# Mutating a minibinder against Denitrovibrio FliJ

The target was the flagellar FliJ protein from Denitrovibrio.

Target sequence: MKATTLYKYGKKVELAEEMYHQKVALLERQKKILNRLKTTQIIKTGWFQKKRQLELTERLQCKVDRNEIIVKKLLKLKDKYIEDFKYQREACGLIDHTFIDKFYEDKA

Starting binder: MKKKLSRREIRQIRNYLEILKIAKKDADKEERRSIRKILRLIAKYLRKYDNPGVKQLIEIVRKILA

A model of the two together, with the target as the first chain:
């Protein structure tokens, strides 16, 4: 029970850490692409091409803004899971310590 | 018979195609659809010209669309 419980909480931290770093990496790639789209010169292909590039740029900007919020939330979630893991480690240590003390106390 | 694009114009289109290729890798369904529409328009525009560099750009468009 104690080892299985700690394993589950440790897995949650591991997963949250991985999700956070993957989303940060994605966000940084999206920001680089967005910047390149905003600074690229579109040759004379007519307004139709510019309109479609603007639409793509606006969509990507919204996605970047949304993902910045998600990254902040994932950081908070990761920190919460780390706190939960620490609490469970203390509780498991307290439970283990209490059980061991009880065992040796009774053998007299 | 057909017009020719300048080397500067070819370079600008090539750079733009590279940006679209990279953007497609992480794109969702709607973004992919938008990128494919832009690529088809670029290919249509490029077919008005017959530079050897333009033929290479058309092949790059086809590769990204694949």
């Amino acid at each position: 029970m104690k080892a299985t419980t700690l394993y589950k909480y440790g897995k949650k931290v591991e997963l949250a850490e991985e999700m956070y770093h993957q989303k940060v990496a994605l966000l940084e790639r999206q920001k680089k692409i967005l910047n390149r789209l905003k600074t690229t010169q579109i040759i004379k292909t007519g307004w139709f091409q510019k309109k479609r590039q603007l639409e793509l740029t606006e969509r990507l900007q919204c996605k970047v803004d949304r993902n910045e919020i998600i990254v902040k939330k994932l950081l908070k979630l990761k920190d919460k899971y780390i706190e939960d893991f620490k609490y469970q480690r203390e509780a498991c240590g307290l439970i283990d310590h209490t059980f061991i003390d009880k065992f040796y106390e009774d053998k007299a | 018979m057909k017009k020719k694009l300048s080397r500067r114009e070819i370079r600008q289109i090539r750079n733009y195609l590279e940006i679209l290729k990279i953007a497609k890798k992480d794109a969702d369904k709607e973004e992919r659809r938008s990128i494919r529409k832009i690529l088809r328009l670029i290919a249509k525009y490029l077919r008005k010209y017959d530079n050897p560099g333009v033929k290479q750009l058309i092949e790059i468009v086809r590769k990204i669309l694949a």

All structures and changes in binding described here were computational predictions, not laboratory measurements.

## Tyr45Phe

Tyr45Phe was predicted to match the starting binder, our first reference. Removing this helix 2 hydroxyl cost a hydrogen bond to the backbone of target Lys44, and the ring moved from target Thr45 to Lys44 and Phe48. The bond seemed dispensable, and the mutation was dropped.

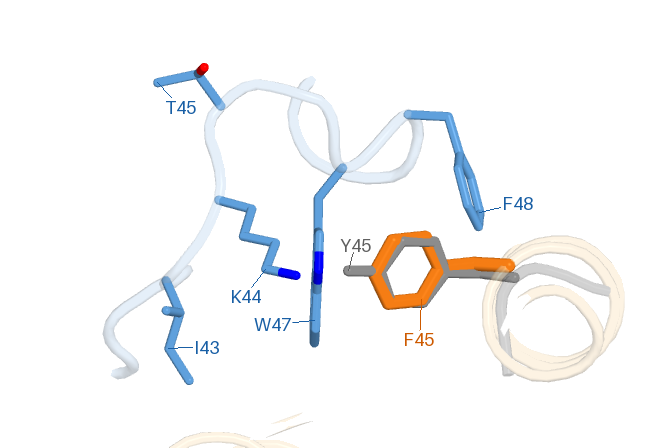
Tyr45Phe near target Lys44, Thr45 and Phe48, with the old side chain gray, the new one orange and target residues blue. These views use one predicted model apiece and draw its polar contacts as dashes; the text goes by what most predictions agree on, which may be fewer bonds.

## Leu20Met + Ile38Leu + Tyr45Glu

With Leu20Met + Ile38Leu + Tyr45Glu, modelled binding held steady. In helix 1, Met20 rested on target Leu56, which leucine had only grazed. In helix 2, Leu38 kept target Arg52 but lost Gln49, while Glu45 met target Trp47. Gains and losses may have cancelled, and none of the mutations was kept.

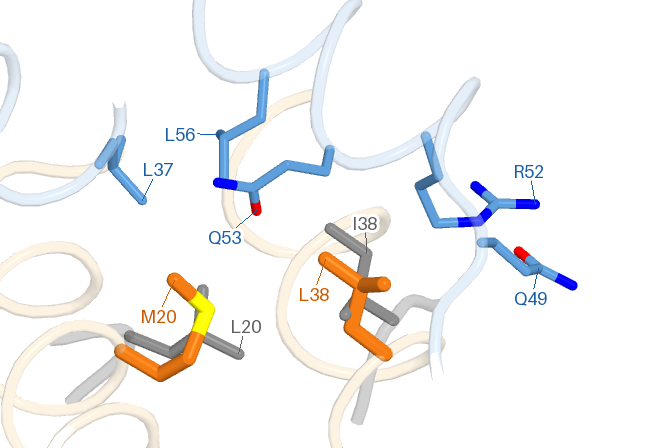
Ile38Leu and Leu20Met with target Gln49, Arg52 and Leu56.

## Ile22Val

Ile22Val produced essentially unaltered predicted binding and was set aside. The shorter helix 1 side chain still reached target Ile33, so isoleucine's extra carbon apparently added little.

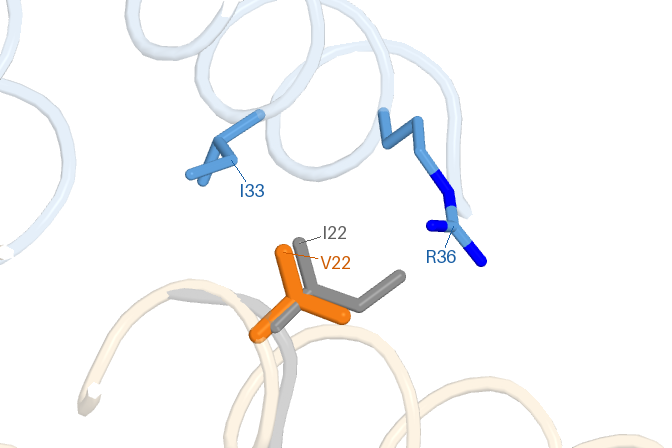
Ile22Val beside target Ile33 and Arg36.

## Ser34Ile

Computed binding strength for Ser34Ile was higher than for the reference. The helix 2 serine had only brushed target Arg52 and Leu56, whereas isoleucine lay against both and against Glu55. It probably filled spare room, covering the leucine and the aliphatic stems of the charged residues. Binder Arg33 also gained a salt bridge to target Glu55. This mutant became the reference.

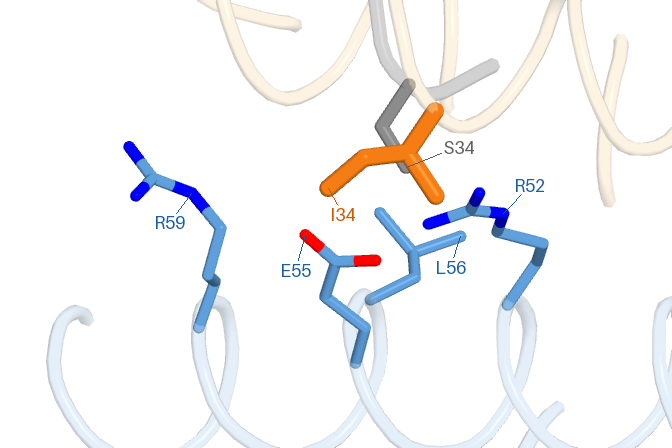
Ser34Ile among target Arg52, Glu55 and Leu56.

## Ile22Asp

Ile22Asp improved predicted binding. Aspartate preserved the contact with target Ile33 and added a salt bridge to target Arg36. Since valine had changed little here, the charge was the likely benefit. Asp22 joined Ile34 in the reference.

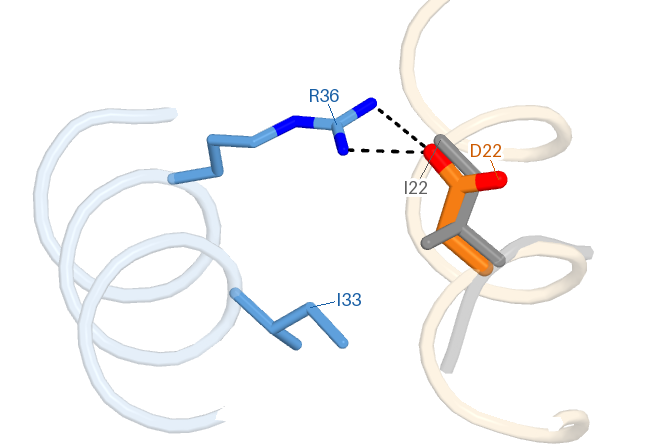
Ile22Asp beside target Ile33 and Arg36.

## Ile19Gln

Ile19Gln was expected to bind far worse and was rejected. The helix 1 isoleucine had nestled against target Arg36, Leu37 and Thr40, but the mutant could not be placed reliably. A polar amide was presumably a poor substitute on that patch of leucine and side-chain carbons.

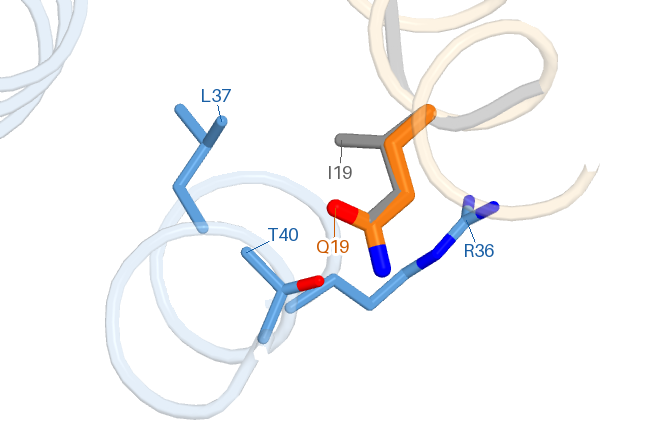
Ile19Gln laid onto the earlier pose, with target Arg36, Leu37 and Thr40.

## Val61Ile

Val61Ile left the reference matched in the prediction and was not retained. Neither side chain at this helix 3 position made lasting contact with the target, consistent with the lack of effect.

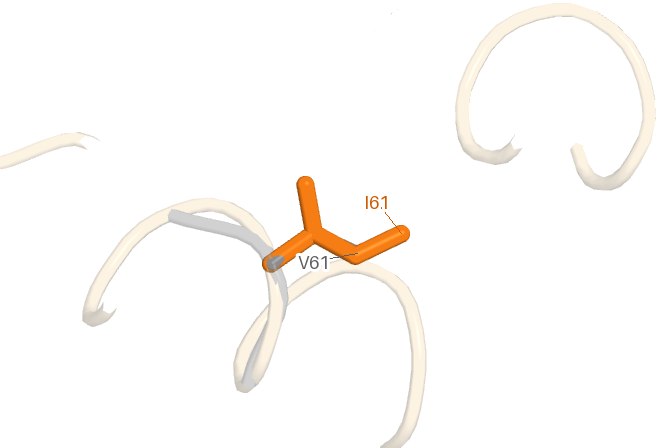
Val61Ile, with no target residue close enough to draw.

## Tyr16Thr + Glu31Asp + Leu41Ile

With Tyr16Thr + Glu31Asp + Leu41Ile, computed binding stayed about level. In helix 1, Tyr16 had touched target Thr40 and hydrogen-bonded to Gln49 and Gln53; threonine exchanged all this for target Ile43. In helix 2, Asp31 kept the salt bridge to target Lys63 and added one to Arg59, while Ile41 touched target Gln49 as well as Phe48. The additions may have offset the losses, and the reference stood.

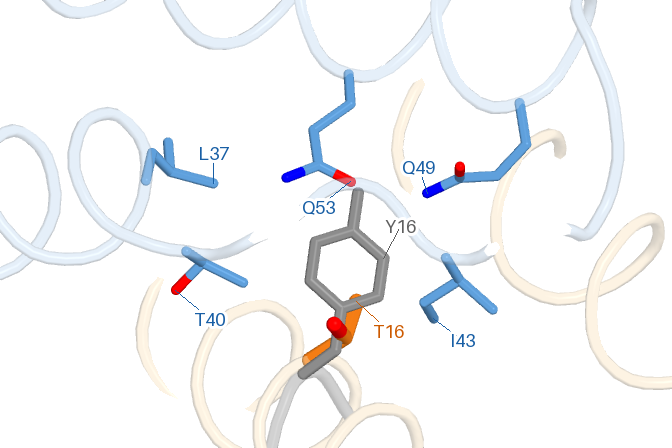
Tyr16Thr with target Thr40, Ile43, Gln49 and Gln53.

## Tyr16Arg + Asp26Arg + Glu30Leu

Tyr16Arg + Asp26Arg + Glu30Leu produced much weaker predicted binding and was discarded. No trustworthy pose emerged. Besides removing Tyr16, it reversed the charge of helix 1's Asp26, which had paired with target Arg29, and neutralized helix 2's Glu30, which had lain against target Arg59. Repulsion from this basic surface was plausible, but no one mutation could be blamed.

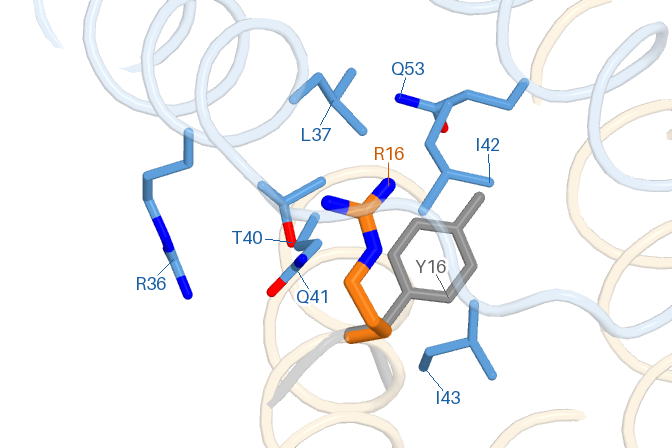
Tyr16Arg laid onto the earlier pose, near target Arg36, Thr40 and Gln53.

## Ala27Ile

Modelled binding for Ala27Ile was level with the reference, which stayed in place. Alanine, in the loop between helices 1 and 2, had made no consistent target contact. Isoleucine only skimmed target Leu60 and Lys63, probably burying too little surface to matter.

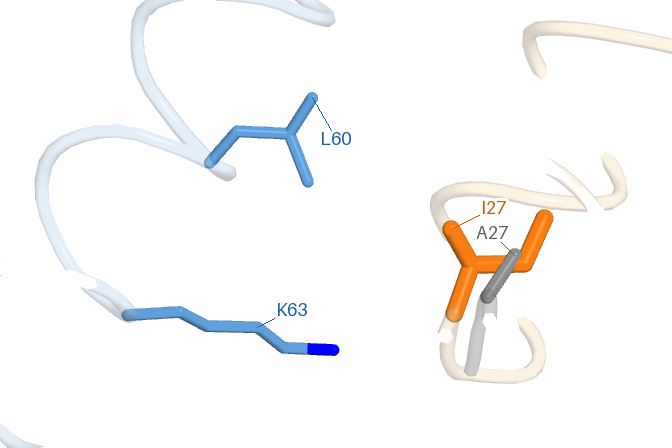
Ala27Ile near target Leu60 and Lys63.

## Glu31Val

Glu31Val had no appreciable effect on predicted binding and was dropped. Valine gave up the contact with target Leu56 and the salt bridge to Lys63, settling against Arg59 and Leu60 instead. Hydrophobic contact could apparently stand in for the ion pair.

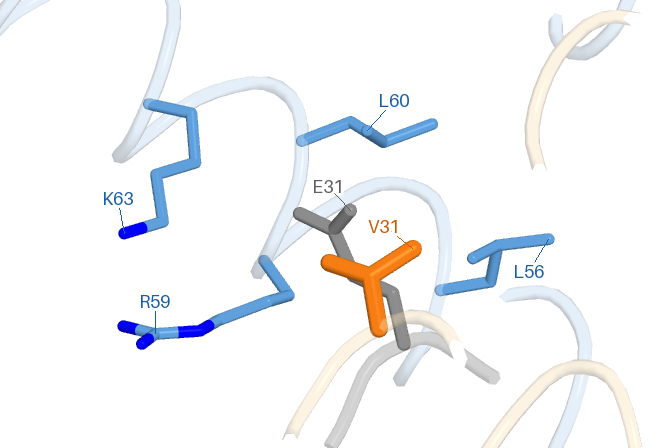
Glu31Val among target Leu56, Arg59, Leu60 and Lys63.

## Glu18Ser + Asp22Arg + Glu31Lys

Glu18Ser + Asp22Arg + Glu31Lys was predicted to bind far worse and was abandoned. The mutant found no dependable position on the target. Helix 1's Glu18 had only grazed target Arg36, but Asp22 and Glu31 had formed salt bridges to target Arg36 and Lys63. Making both positive probably introduced repulsion, although neither reversal was tested alone.

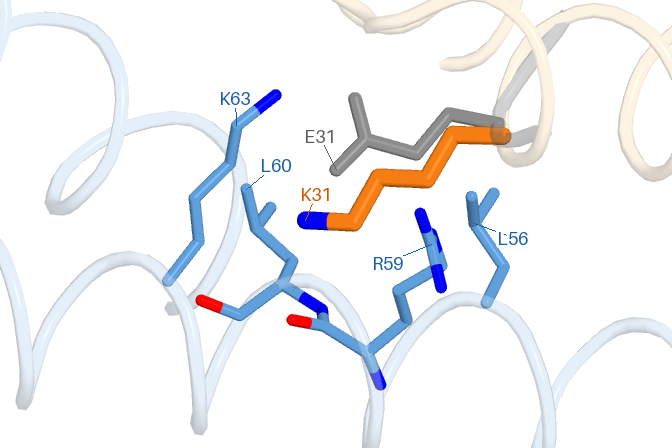
Glu31Lys laid onto the earlier pose, near target Arg59 and Lys63.

## Tyr16Leu

Tyr16Leu equalled the reference as a modelled binder and was not kept. Leucine lost the hydrogen bonds to target Gln49 and Gln53, but still touched Gln53 and reached Ile43. Neither the ring nor its hydroxyl seemed essential.

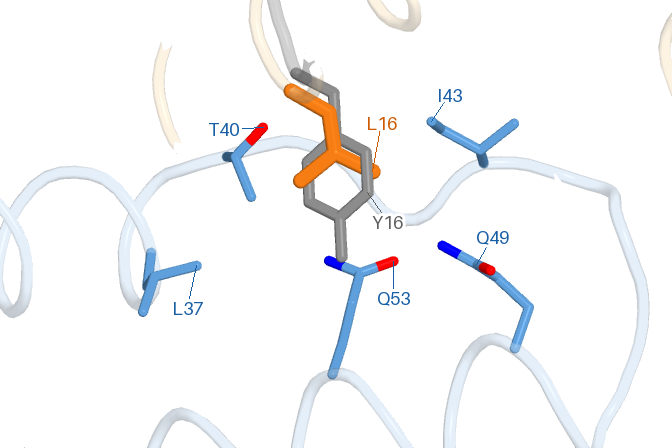
Tyr16Leu with target Ile43, Gln49 and Gln53.

## Glu18Ala + Arg33Lys + Tyr45Phe

With Glu18Ala + Arg33Lys + Tyr45Phe, predicted binding held steady, so the reference remained. Ala18, like the glutamate, scarcely reached target Arg36. Lys33 lost arginine's marginal contact with target Glu55, and Phe45 shifted from target Thr45 to Gly46 and Trp47. These all looked like tolerant positions at the rim of the interface.

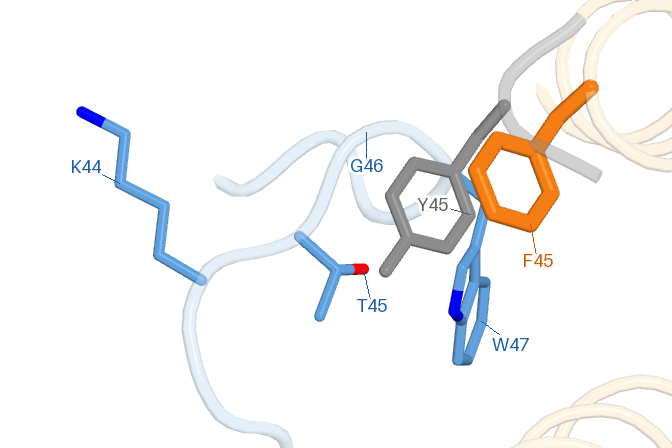
Tyr45Phe beside target Thr45, Gly46 and Trp47.

## Tyr16Asp

Tyr16Asp produced far weaker computed binding and was rejected. The binder adopted a different pose, in which Asp16 touched target Leu77 and formed a salt bridge with Lys80. Leucine and threonine had been accommodated, so the likely problem was a charge partly buried near target Thr40 and Gln53, more than the loss of the ring.

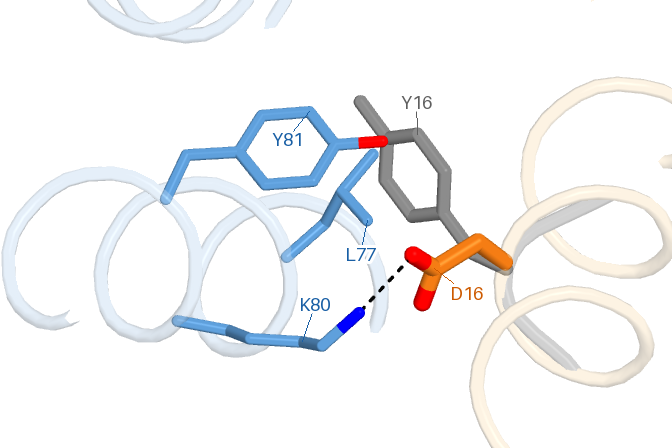
Tyr16Asp with the old binder laid onto the new pose, near target Leu77, Lys80 and Tyr81.

## Gln12Ile + Tyr16Thr + Glu31Asp

Predicted binding strength for Gln12Ile + Tyr16Thr + Glu31Asp was higher than for the reference, and all three mutations were adopted. In helix 1, Ile12 traded glutamine's hydrogen bond to target Gln41 for packing along the loop of Gln41, Ile42 and Ile43. Thr16 made only glancing contacts, and Asp31 again bridged to target Arg59 and Lys63. The latter two mutations had brought no gain alongside Leu41Ile, which hinted that Ile12 mattered, but no mutant isolated it.

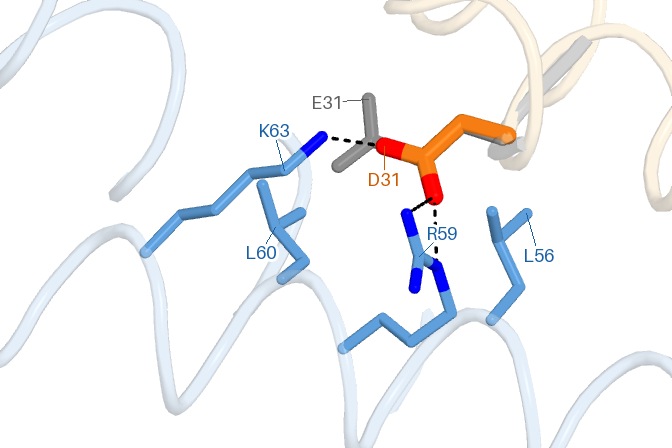
Glu31Asp among target Leu56, Arg59 and Lys63.

## What FliJ wants from a binder

The best design carried Gln12Ile + Tyr16Thr + Ile22Asp + Glu31Asp + Ser34Ile. It was predicted to bind far better than the starting binder, with a confidently modelled interface.

Final binder: MKKKLSRREIRIIRNTLEILKDAKKDADKEDRRIIRKILRLIAKYLRKYDNPGVKQLIEIVRKILA

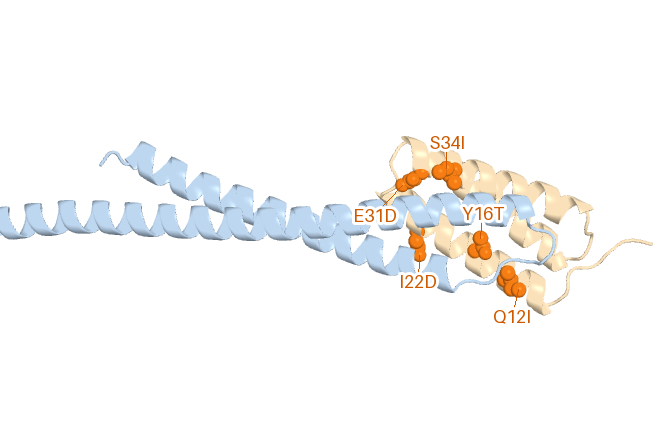
The final complex, with the target pale blue, the binder pale orange and side chains that differ from the start as orange spheres.

The predictions favored aliphatic side chains along binder helices 1 and 2, notably Ile19 against target Arg36, Leu37 and Thr40, and Ile34 against target Arg52 and Glu55. Binder Ile12 and Ile13 covered the target loop around Ile43, while binder Ile35, Ile38 and Leu41 met target Leu56, Arg52 and Phe48, respectively, though none of these was tested alone.

They also favored acids facing the target's basic residues: binder Asp22 opposite Arg36, Asp26 opposite Arg29, and Asp28 and Asp31 opposite Arg59 and Lys63. The evidence was clearest at position 22, whereas position 31 also accepted valine. Binder position 16 tolerated tyrosine, leucine or threonine, and the changes tried at 27, 45 and 61 made little difference.

The changes to avoid, by these predictions, were glutamine at binder position 19, aspartate at 16, and combinations that put positive charges in place of the acids at 22, 26 or 31.